# Reading a nanobody interface, mutation by mutation

The target is an FHA domain-containing protein from an unclassified Variovorax, and the sequence here may be just one domain of it. The site centres on a few short strands and their adjoining loops, and the binder is a 114-residue nanobody.

Target sequence: MKRSLIQLDHGLSKLTILPSNNVVIGRDSVCDVVVYDERVSRQHVRIAMSRYTSGILDLSSRNGLYVNGFKVKAGQLRHLDVIRIGNTRFRFFETAPVGPDSALALMQST

Starting nanobody: QVQLVETGGGLVQPGGSLRLSCTASGFSLIFIDVTWYRQAPGKQRELVAVISYDRGRTNYTDSVRGRFTISRDNTKNMVYLQMNSLKPEDTAVYYCNVFFLESWGQGTQVTVSS

This is the structural model for those sequences.
């Protein structure tokens, strides 16, 4: 039932467990996930999550939102999708992927 | 402003057919799963059908499986619900929705009566 992000392109992999159904990502220190990237808006995107689905919405950011390389205003998020805002990329994980190799279990084993 | 608008409802006899339309404005449906719900008087809103954005995979609640078909046309920014073999139990207001919309549209009334 938990979802998480791993920021790509860092020397250290950081797993961020998303703490609620509604998470704002941006440069501002008040965001739920704070990104140190001058090309990221103060409040850039929102990830909203329910029991069955996850999605992401661009909060009228300056530089836009990209999911798996496509620029979008909004889109569904699936296990292993890549989110890009500014020069920062995240991989999205869900706790209950199909089969024995759940994304959370794989992340915990590494 | 982002919104979804439902159209195509009406009065139909048992065994008849209707096609509902869901039109998105202010955003593209190309990467978004869309769900049809329905609400009969005095009942909770229930899931009817879902279509995924990738490869158009579909699923249905058991009571409509084999009778209803959800489809999408990304060039028109629309999703459809083809309803065949309609029954009085299908009488409801039908809504389409995506997970990030926090409000419901007006819906479209479907009434199946003899």
């Amino acid at each position: 039932m938990k979802r998480s992000l791993i920021q790509l392109d860092h020397g250290l992999s950081k797993l961020t467990i998303l703490p609620s159904n509604n998470v704002v990502i941006g440069r501002d220190s008040v965001c739920d996930v704070v990104v140190y990237d001058e090309r990221v808006s103060r409040q850039h995107v929102r990830i909203a999550m329910s029991r069955y689905t996850s999605g992401i919405l661009d909060l009228s950011s300056r530089n836009g939102l990209y999911v798996n390389g496509f620029k979008v205003k909004a889109g569904q998020l699936r296990h292993l999708d890549v989110i890009r805002i500014g020069n920062t990329r995240f991989r999205f994980f869900e706790t209950a992927p199909v089969g024995p190799d759940s994304a959370l279990a794989l992340m915990q084993s590494t | 402003q982002v919104q979804l608008v439902e159209t195509g409802g009406g009065l139909v006899q048992p065994g008849g057919s209707l096609r509902l339309s869901c039109t998105a404005s202010g955003f593209s449906l190309i990467f978004i799963d869309v769900t049809w719900y329905r609400q009969a008087p005095g009942k909770q809103r229930e899931l009817v059908a879902v279509i995924s954005y990738d490869r158009g995979r579909t699923n249905y609640t058991d009571s409509v499986r084999g009778r209803f078909t959800i489809s999408r046309d990304n060039t028109k920014n629309m999703v459809y619900l083809q309803m065949n073999s309609l029954k009085p139990e299908d009488t409801a207001v039908y809504y389409c929705n995506v997970f990030f919309l926090e409000s419901w549209g007006q819906g479209t009334q479907v009434t199946v009566s003899s």

Numbering runs sequentially along each chain, with no antibody scheme. Every structure and binding outcome here is computed, and none is measured.

At the start, the binder's CDR1 lies along the target's 70–78 stretch, with F31 packing on target F70 and V72 and making a backbone hydrogen bond to target Q76. CDR2 meets target R78, and CDR3 reaches the strands around target A48 and G55. Each candidate mutates the nanobody and is compared with the parent sequence, the best design so far.

## 1. F27->W

Q: Binder F27, in CDR1, has no steady target contact. Is there any binding penalty from F27->W?

A: None is predicted, and no bonus either. The larger ring reaches target K73 and A74, and binder V2 picks up target L57, but these contacts bring no clear gain. The parent sequence stays.

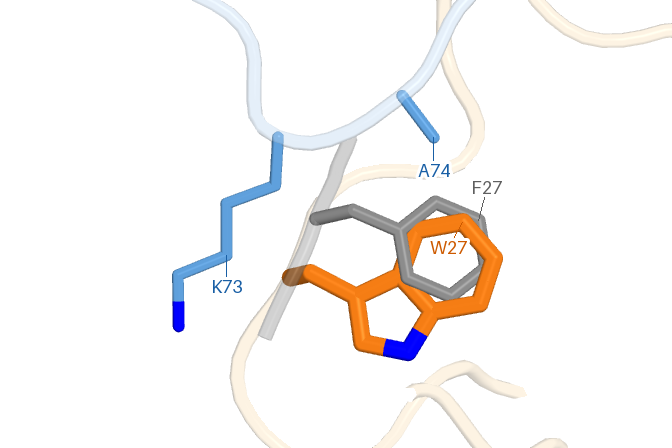
F27->W beside target K73 and A74, with the old side chain gray, the new one orange and target residues blue. The close-ups each come from a single predicted structure, whose polar contacts are dashed; the text counts only contacts that most of the models share.

## 2. F99->L

Q: Binder F99, in CDR3, packs against target A48, T53, S54 and G55. Does the nanobody bind better with F99->L?

A: No, predicted binding is worse, and no reliable pose emerges. These small target residues probably suit a broad, flat ring better than a branched leucine. F99 stays.

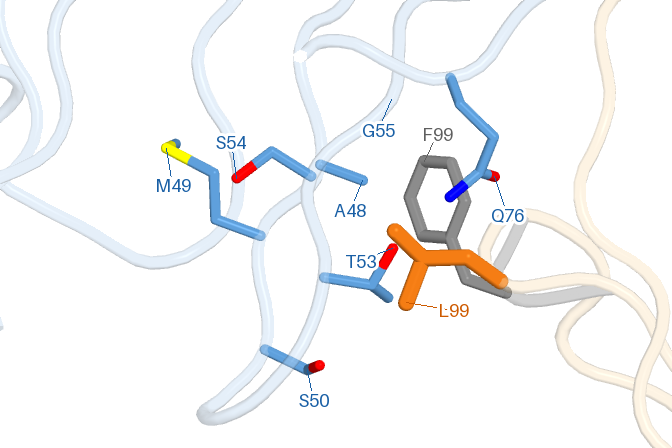
F99->L laid onto the earlier pose, near target A48, T53, S54 and G55.

## 3. D33->E

Q: Binder D33, in CDR1, rests on target Q76 and forms a salt bridge with target R78. How does D33->E alter recognition?

A: Predicted recognition worsens, and the binder's placement becomes uncertain. Glutamate keeps the charge, so its extra length may be the problem. The mutation is dropped.

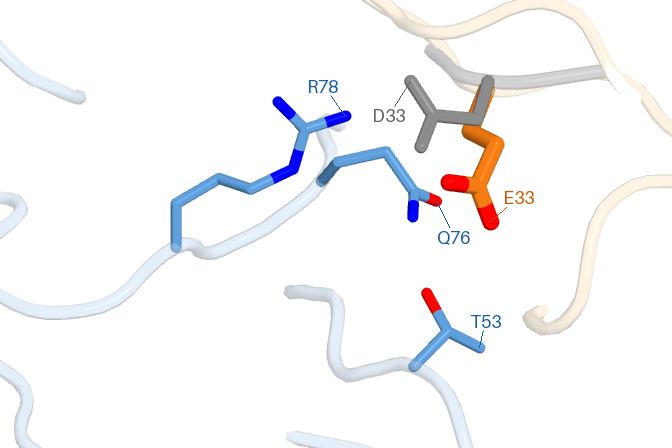
D33->E laid onto the earlier pose, with target T53, Q76 and R78.

## 4. D33->N

Q: Is there any binding penalty from D33->N, which removes the charge facing target R78?

A: None; the prediction is a bonus. N33 keeps target Q76 and gives up the salt bridge. The pose shifts, and binder F99 trades target T53 for I56, G75 and Q76. A short, neutral side chain may be easier to bury here than either acid. This becomes the parent sequence.

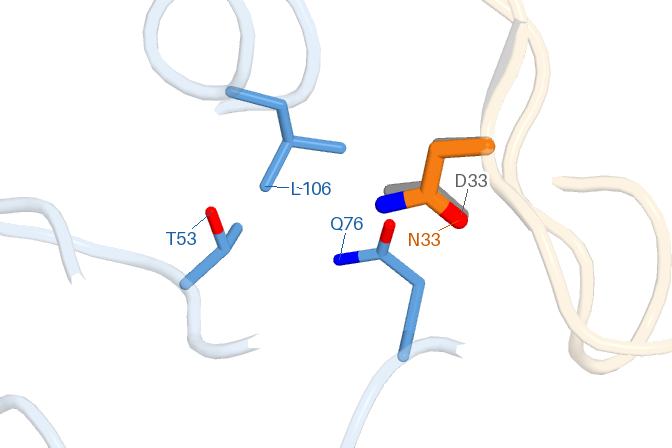
D33->N in the new pose, with target T53, Q76 and L106.

## 5. D54->L

Q: Binder D54, in CDR2, now only grazes target R78. Does the nanobody bind better with D54->L?

A: No, it is predicted to bind far worse, with no dependable pose. Losing an acid near arginine may matter, though so faint a contact hardly explains the size of the drop. D54 stays.

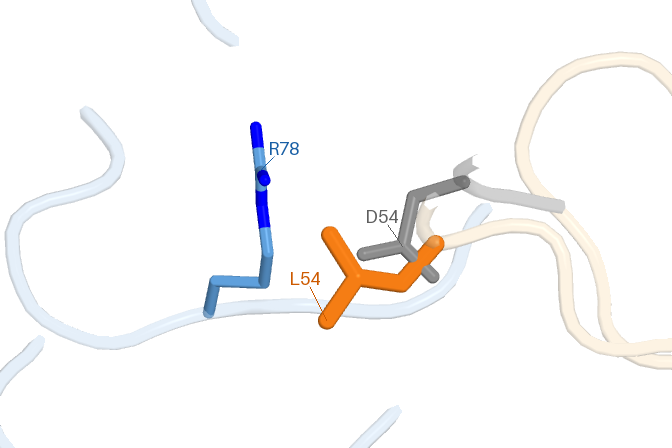
D54->L laid onto the earlier pose, beside target R78.

## 6. F27->D

Q: In the current parent sequence, binder F27 packs on target K73. How does F27->D alter recognition?

A: Recognition worsens sharply in the model, which finds no convincing pose. An acid might seem a natural partner for lysine, but a ring against the lysine's carbon chain probably counts for more. The mutation is discarded.

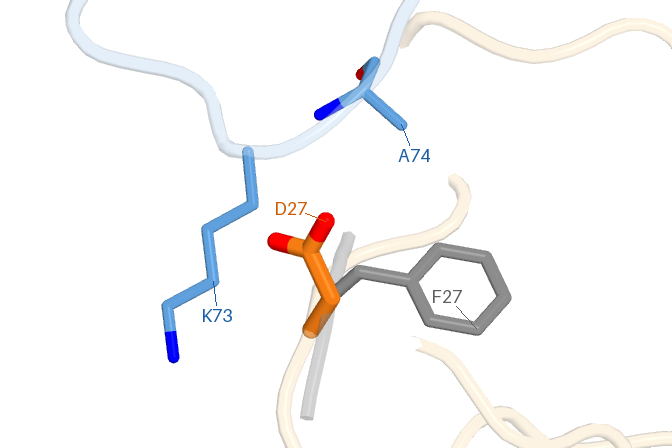
F27->D beside target K73 and A74.

## 7. F27->W/D54->L

Q: Binder F27 leans on target K73, while binder D54 brushes target R78. Is there any binding penalty from F27->W/D54->L?

A: Yes, a predicted penalty. W27 covers target K73 and A74, but L54 finds no steady partner. In a shifted pose, binder V2, N59 and F99 gain target L57, M107 and M49 respectively. Binder Y53 loses target R78, and F99 leaves target I56 and G75. The loosened hold on R78 may outweigh the gains, and neither mutation is kept.

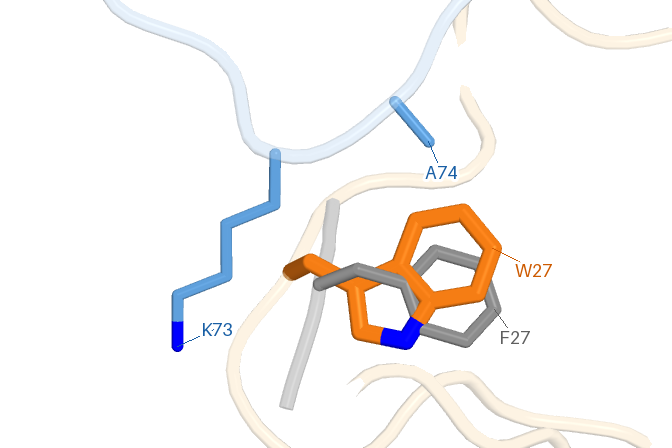
The F27->W half of the pair, beside target K73 and A74.

## 8. I32->V/D54->L

Q: Binder I32, in CDR1, packs on target A74, and binder D54 skims target R78. Does the nanobody bind better with I32->V/D54->L?

A: No, predicted binding is about the same. V32 touches target A74 and G75, and L54 now packs on target R78. The pose moves, taking binder F99 from target G55, I56 and G75 to M49, S50 and T53. The cost of leucine at 54 apparently depends on its surroundings, with the smaller valine perhaps letting it settle. The parent sequence stays.

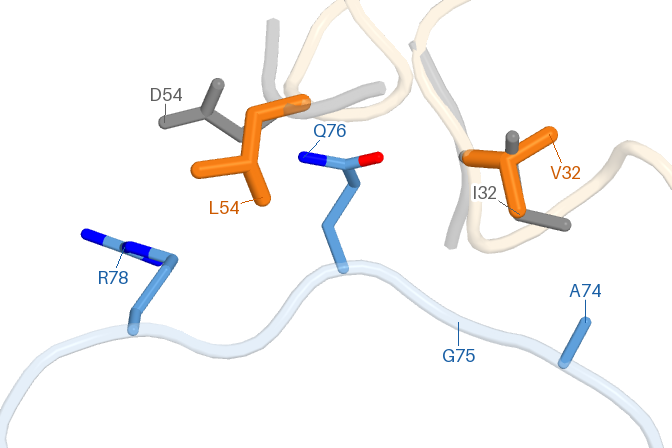
I32->V/D54->L with target A74, G75, Q76 and R78.

## 9. N59->Y/V98->T

Q: Binder N59, in CDR2, lightly touches A103 and L104 on a target helix, while binder V98, in CDR3, has no steady partner. How does N59->Y/V98->T alter recognition?

A: Predicted recognition worsens greatly, leaving no trustworthy pose. Tyrosine may crowd the helix, but the two mutations cannot be separated here. Both are dropped.

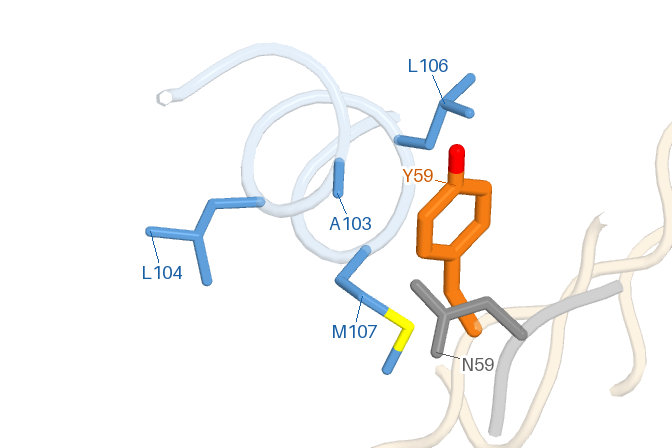
N59->Y near target A103, L104, L106 and M107.

## 10. T35->S

Q: Binder T35, in CDR1, makes no lasting target contact. Is there any binding penalty from T35->S?

A: Yes, a large one is predicted, and the binder has no clear placement. Contacts do not explain it, though the lost methyl group may support local packing. T35 stays.

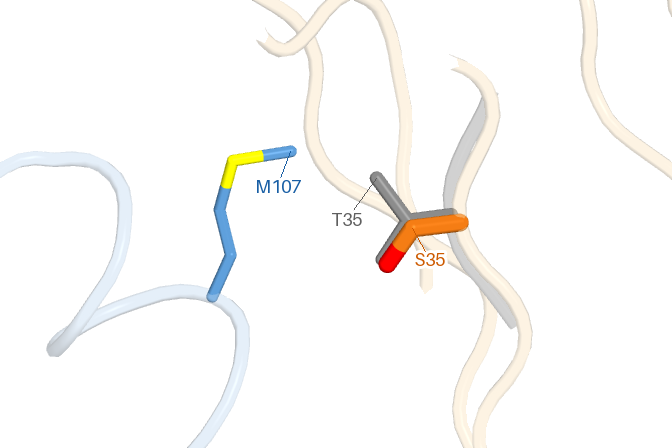
T35->S near target M107.

## 11. G26->S

Q: Binder G26, in CDR1, is in marginal contact with target K73. Does the nanobody bind better with G26->S?

A: No, far worse by prediction, without a settled pose. Glycine allows backbone angles that other residues resist, and the loop may need them. G26 stays.

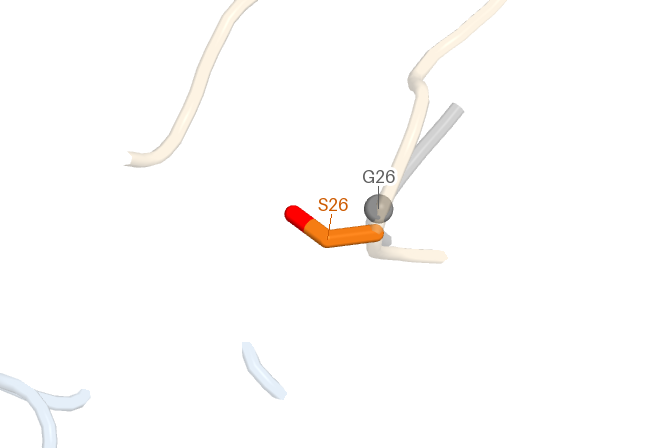
G26->S, with no target residue close enough to draw.

## 12. S28->I/N97->H

Q: Binder S28, in CDR1, grazes target A74, and binder N97, in CDR3, grazes target T110. How does S28->I/N97->H alter recognition?

A: Modelled recognition is much worse, and the pose is unresolved. Both replacements add bulk, and either could disturb its loop. Neither is kept.

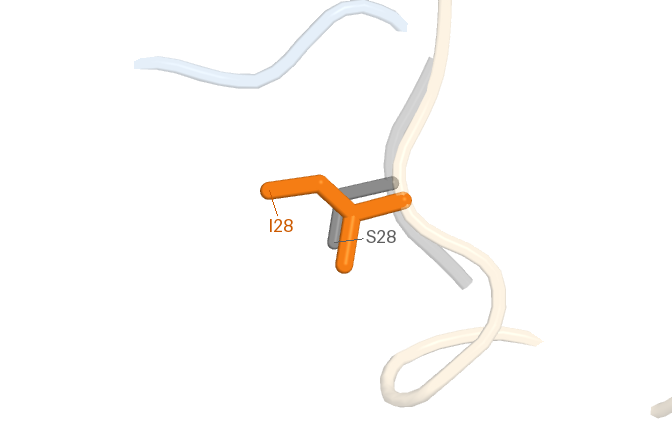
S28->I laid onto the earlier pose, with no target residue close enough to draw.

## 13. F27->W/V98->T

Q: Binder F27 sits against target K73, and binder V98 lacks a steady contact. Is there any binding penalty from F27->W/V98->T?

A: None; a bonus is predicted. W27 spans target K73 and A74, while T98, shaped like valine but carrying a hydroxyl, hydrogen-bonds to target Q76. As the pose shifts, binder V2 gains target L57 and binder N59 gains target M107. Binder F99 exchanges target G55, I56 and G75 for M49.

The broader ring and new hydrogen bond may work together. Neither mutation is tested alone on this parent sequence, so they share the credit, and both carry forward.

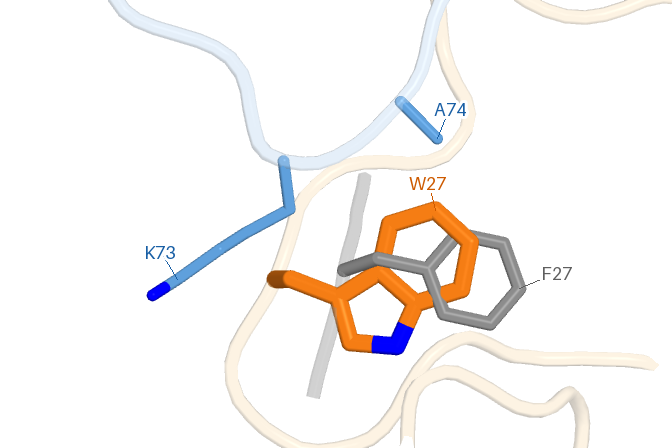
The F27->W part of this candidate, with target K73 and A74.

## 14. W27->R

Q: Binder W27 now covers target K73 and A74. Does the nanobody bind better with W27->R?

A: No, it is expected to bind far worse, and no firm pose appears. Arginine may repel the lysine, but aspartate also fares badly here, so losing the aromatic ring is the likelier common cause. W27 stays.

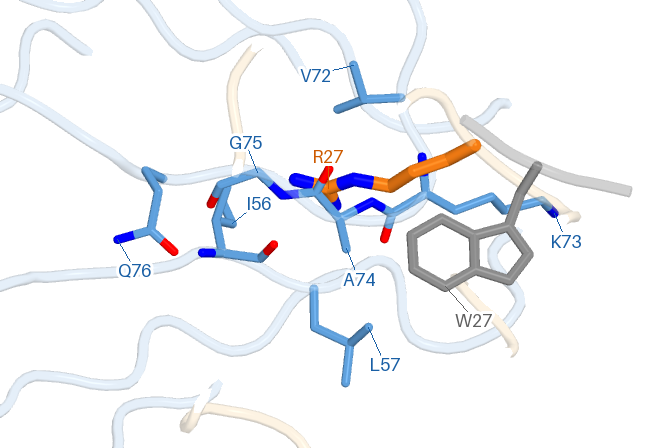
W27->R laid onto the earlier pose, near target L57, V72, K73 and A74.

## 15. W27->Y/F100->S

Q: Binder W27 lies on target K73 and A74, and binder F100, in CDR3, packs across target G55, I56, A74, G75 and Q76. How does W27->Y/F100->S alter recognition?

A: Predicted recognition falls steeply, with no credible pose. Tyrosine retains a ring while serine removes one, making position 100 the likelier cause, though the pair cannot establish that. Both are dropped.

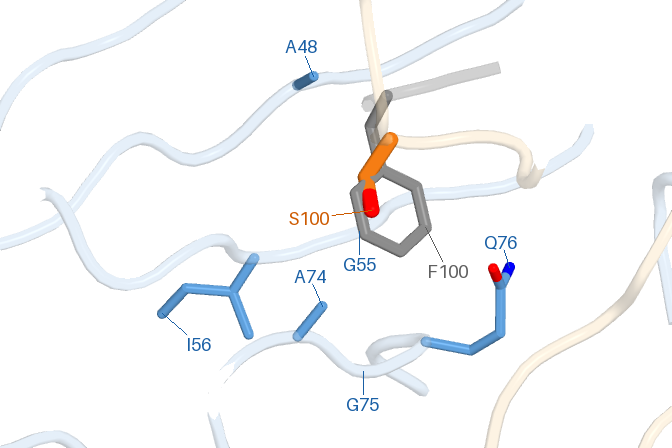
F100->S laid onto the earlier pose, near target G55, I56, A74, G75 and Q76.

## 16. I32->S

Q: Binder I32 rests on target A74 and G75. Is there any binding penalty from I32->S?

A: Yes, a heavy predicted penalty, and the docking becomes uncertain. Valine is tolerated in candidate 8, alongside another mutation, which suggests this patch needs nonpolar cover that serine cannot give. I32 stays.

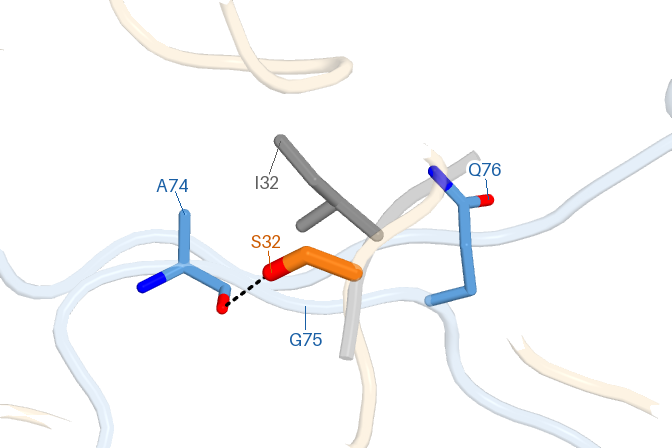
I32->S beside target A74, G75 and Q76.

## 17. F100->N

Q: Binder F100 bridges the target's G55–I56 and A74–Q76 segments. Does the nanobody bind better with F100->N?

A: No, computed binding is far worse, with no reliable placement. This time position 100 changes alone, supporting the idea that a smaller polar residue cannot replace its hydrophobic ring. F100 stays.

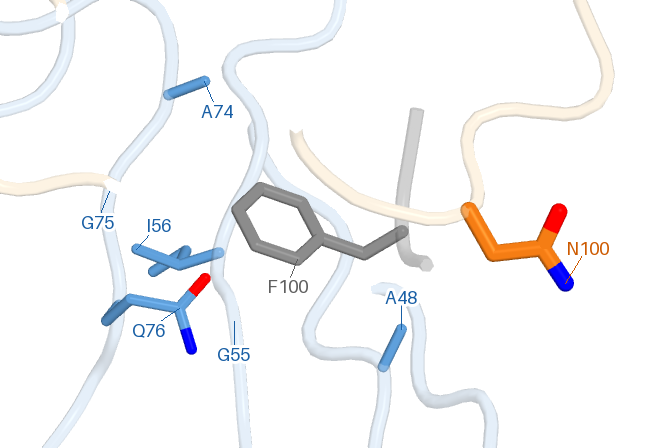
F100->N laid onto the earlier pose, near target G55, I56, A74, G75 and Q76.

## 18. T35->P

Q: Binder T35 still has no steady target partner. How does T35->P alter recognition?

A: Recognition improves in the prediction. P35 packs on target T110, and framework residue Y37 gains a hydrogen bond to the same threonine. Binder F100 loses target I56 and A74, and binder E102 loses target R46. Together with the serine result, this suggests position 35 benefits from compact nonpolar bulk. This becomes the parent sequence.

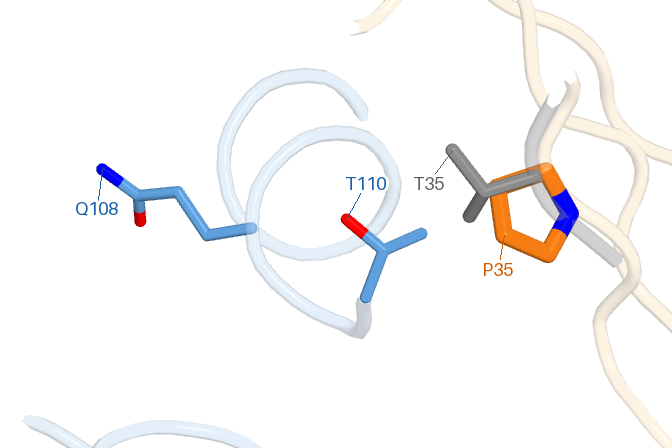
T35->P with target Q108 and T110.

## 19. R57->D

Q: Binder R57, in CDR2, just brushes target S102 and L106. Is there any binding penalty from R57->D?

A: None is predicted, and no bonus either. D57 keeps only a faint touch on target L106. Reversing the charge probably matters little at this peripheral position. The parent sequence stays.

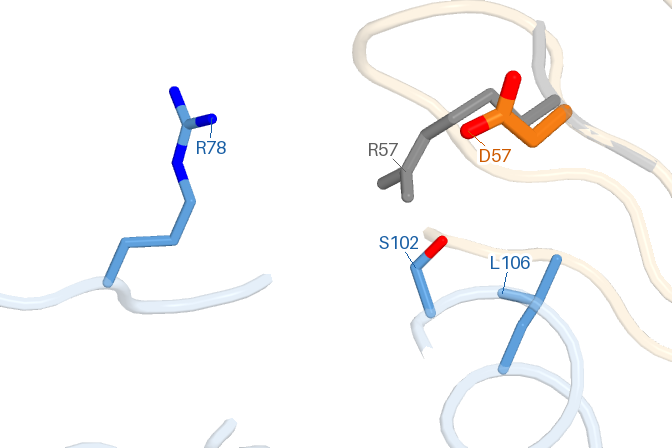
R57->D near target R78, S102 and L106.

## What this target wants

The best design is candidate 18, carrying F27->W/D33->N/T35->P/V98->T. It is predicted to bind far better than the start, with a confidently modelled interface.

Final nanobody: QVQLVETGGGLVQPGGSLRLSCTASGWSLIFINVPWYRQAPGKQRELVAVISYDRGRTNYTDSVRGRFTISRDNTKNMVYLQMNSLKPEDTAVYYCNTFFLESWGQGTQVTVSS

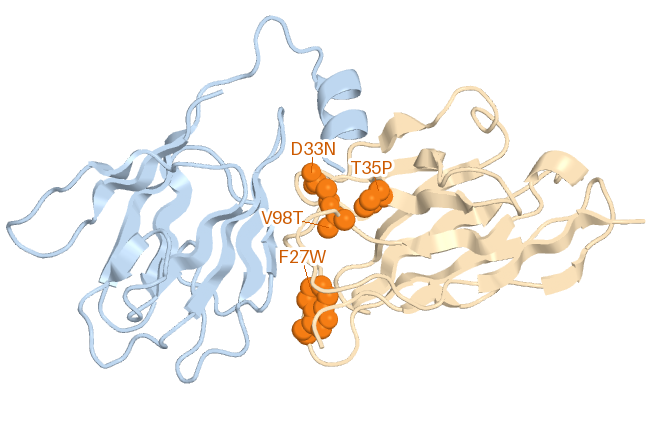
The final complex, with the target pale blue, the binder pale orange and side chains that differ from the start as orange spheres.

The predictions favor aromatic and other nonpolar cover over the target's strands. Binder F99 lies on target A48–S50, T53, S54 and T110, and binder F100 on target G55, G75 and Q76. In CDR1, W27 covers target K73 and A74, and I32 covers target A74 and G75. Binder F31 retains its starting contacts, though it is never varied.

Near target Q76, the predictions prefer a short, neutral N33 in the binder. T98 arrives together with W27, but its hydrogen bond is not among the final contacts, so its role is uncertain. At target R78, binder Y53 packs and binder D54 forms a salt bridge. Binder P35 and Y37 hold target T110, while binder L47, V50, S52 and N59 meet the target helix around A103–M107.

In the binder, the predictions argue against charge at 27, acids at 33, leucine at 99, asparagine at 100, and serine at 26, 32 or 35. Leucine at 54 breaks even only alongside V32. A faint or absent contact is no guarantee that a position is free to change: 57 tolerates a charge reversal, while small changes at 26 and 35 carry large predicted costs.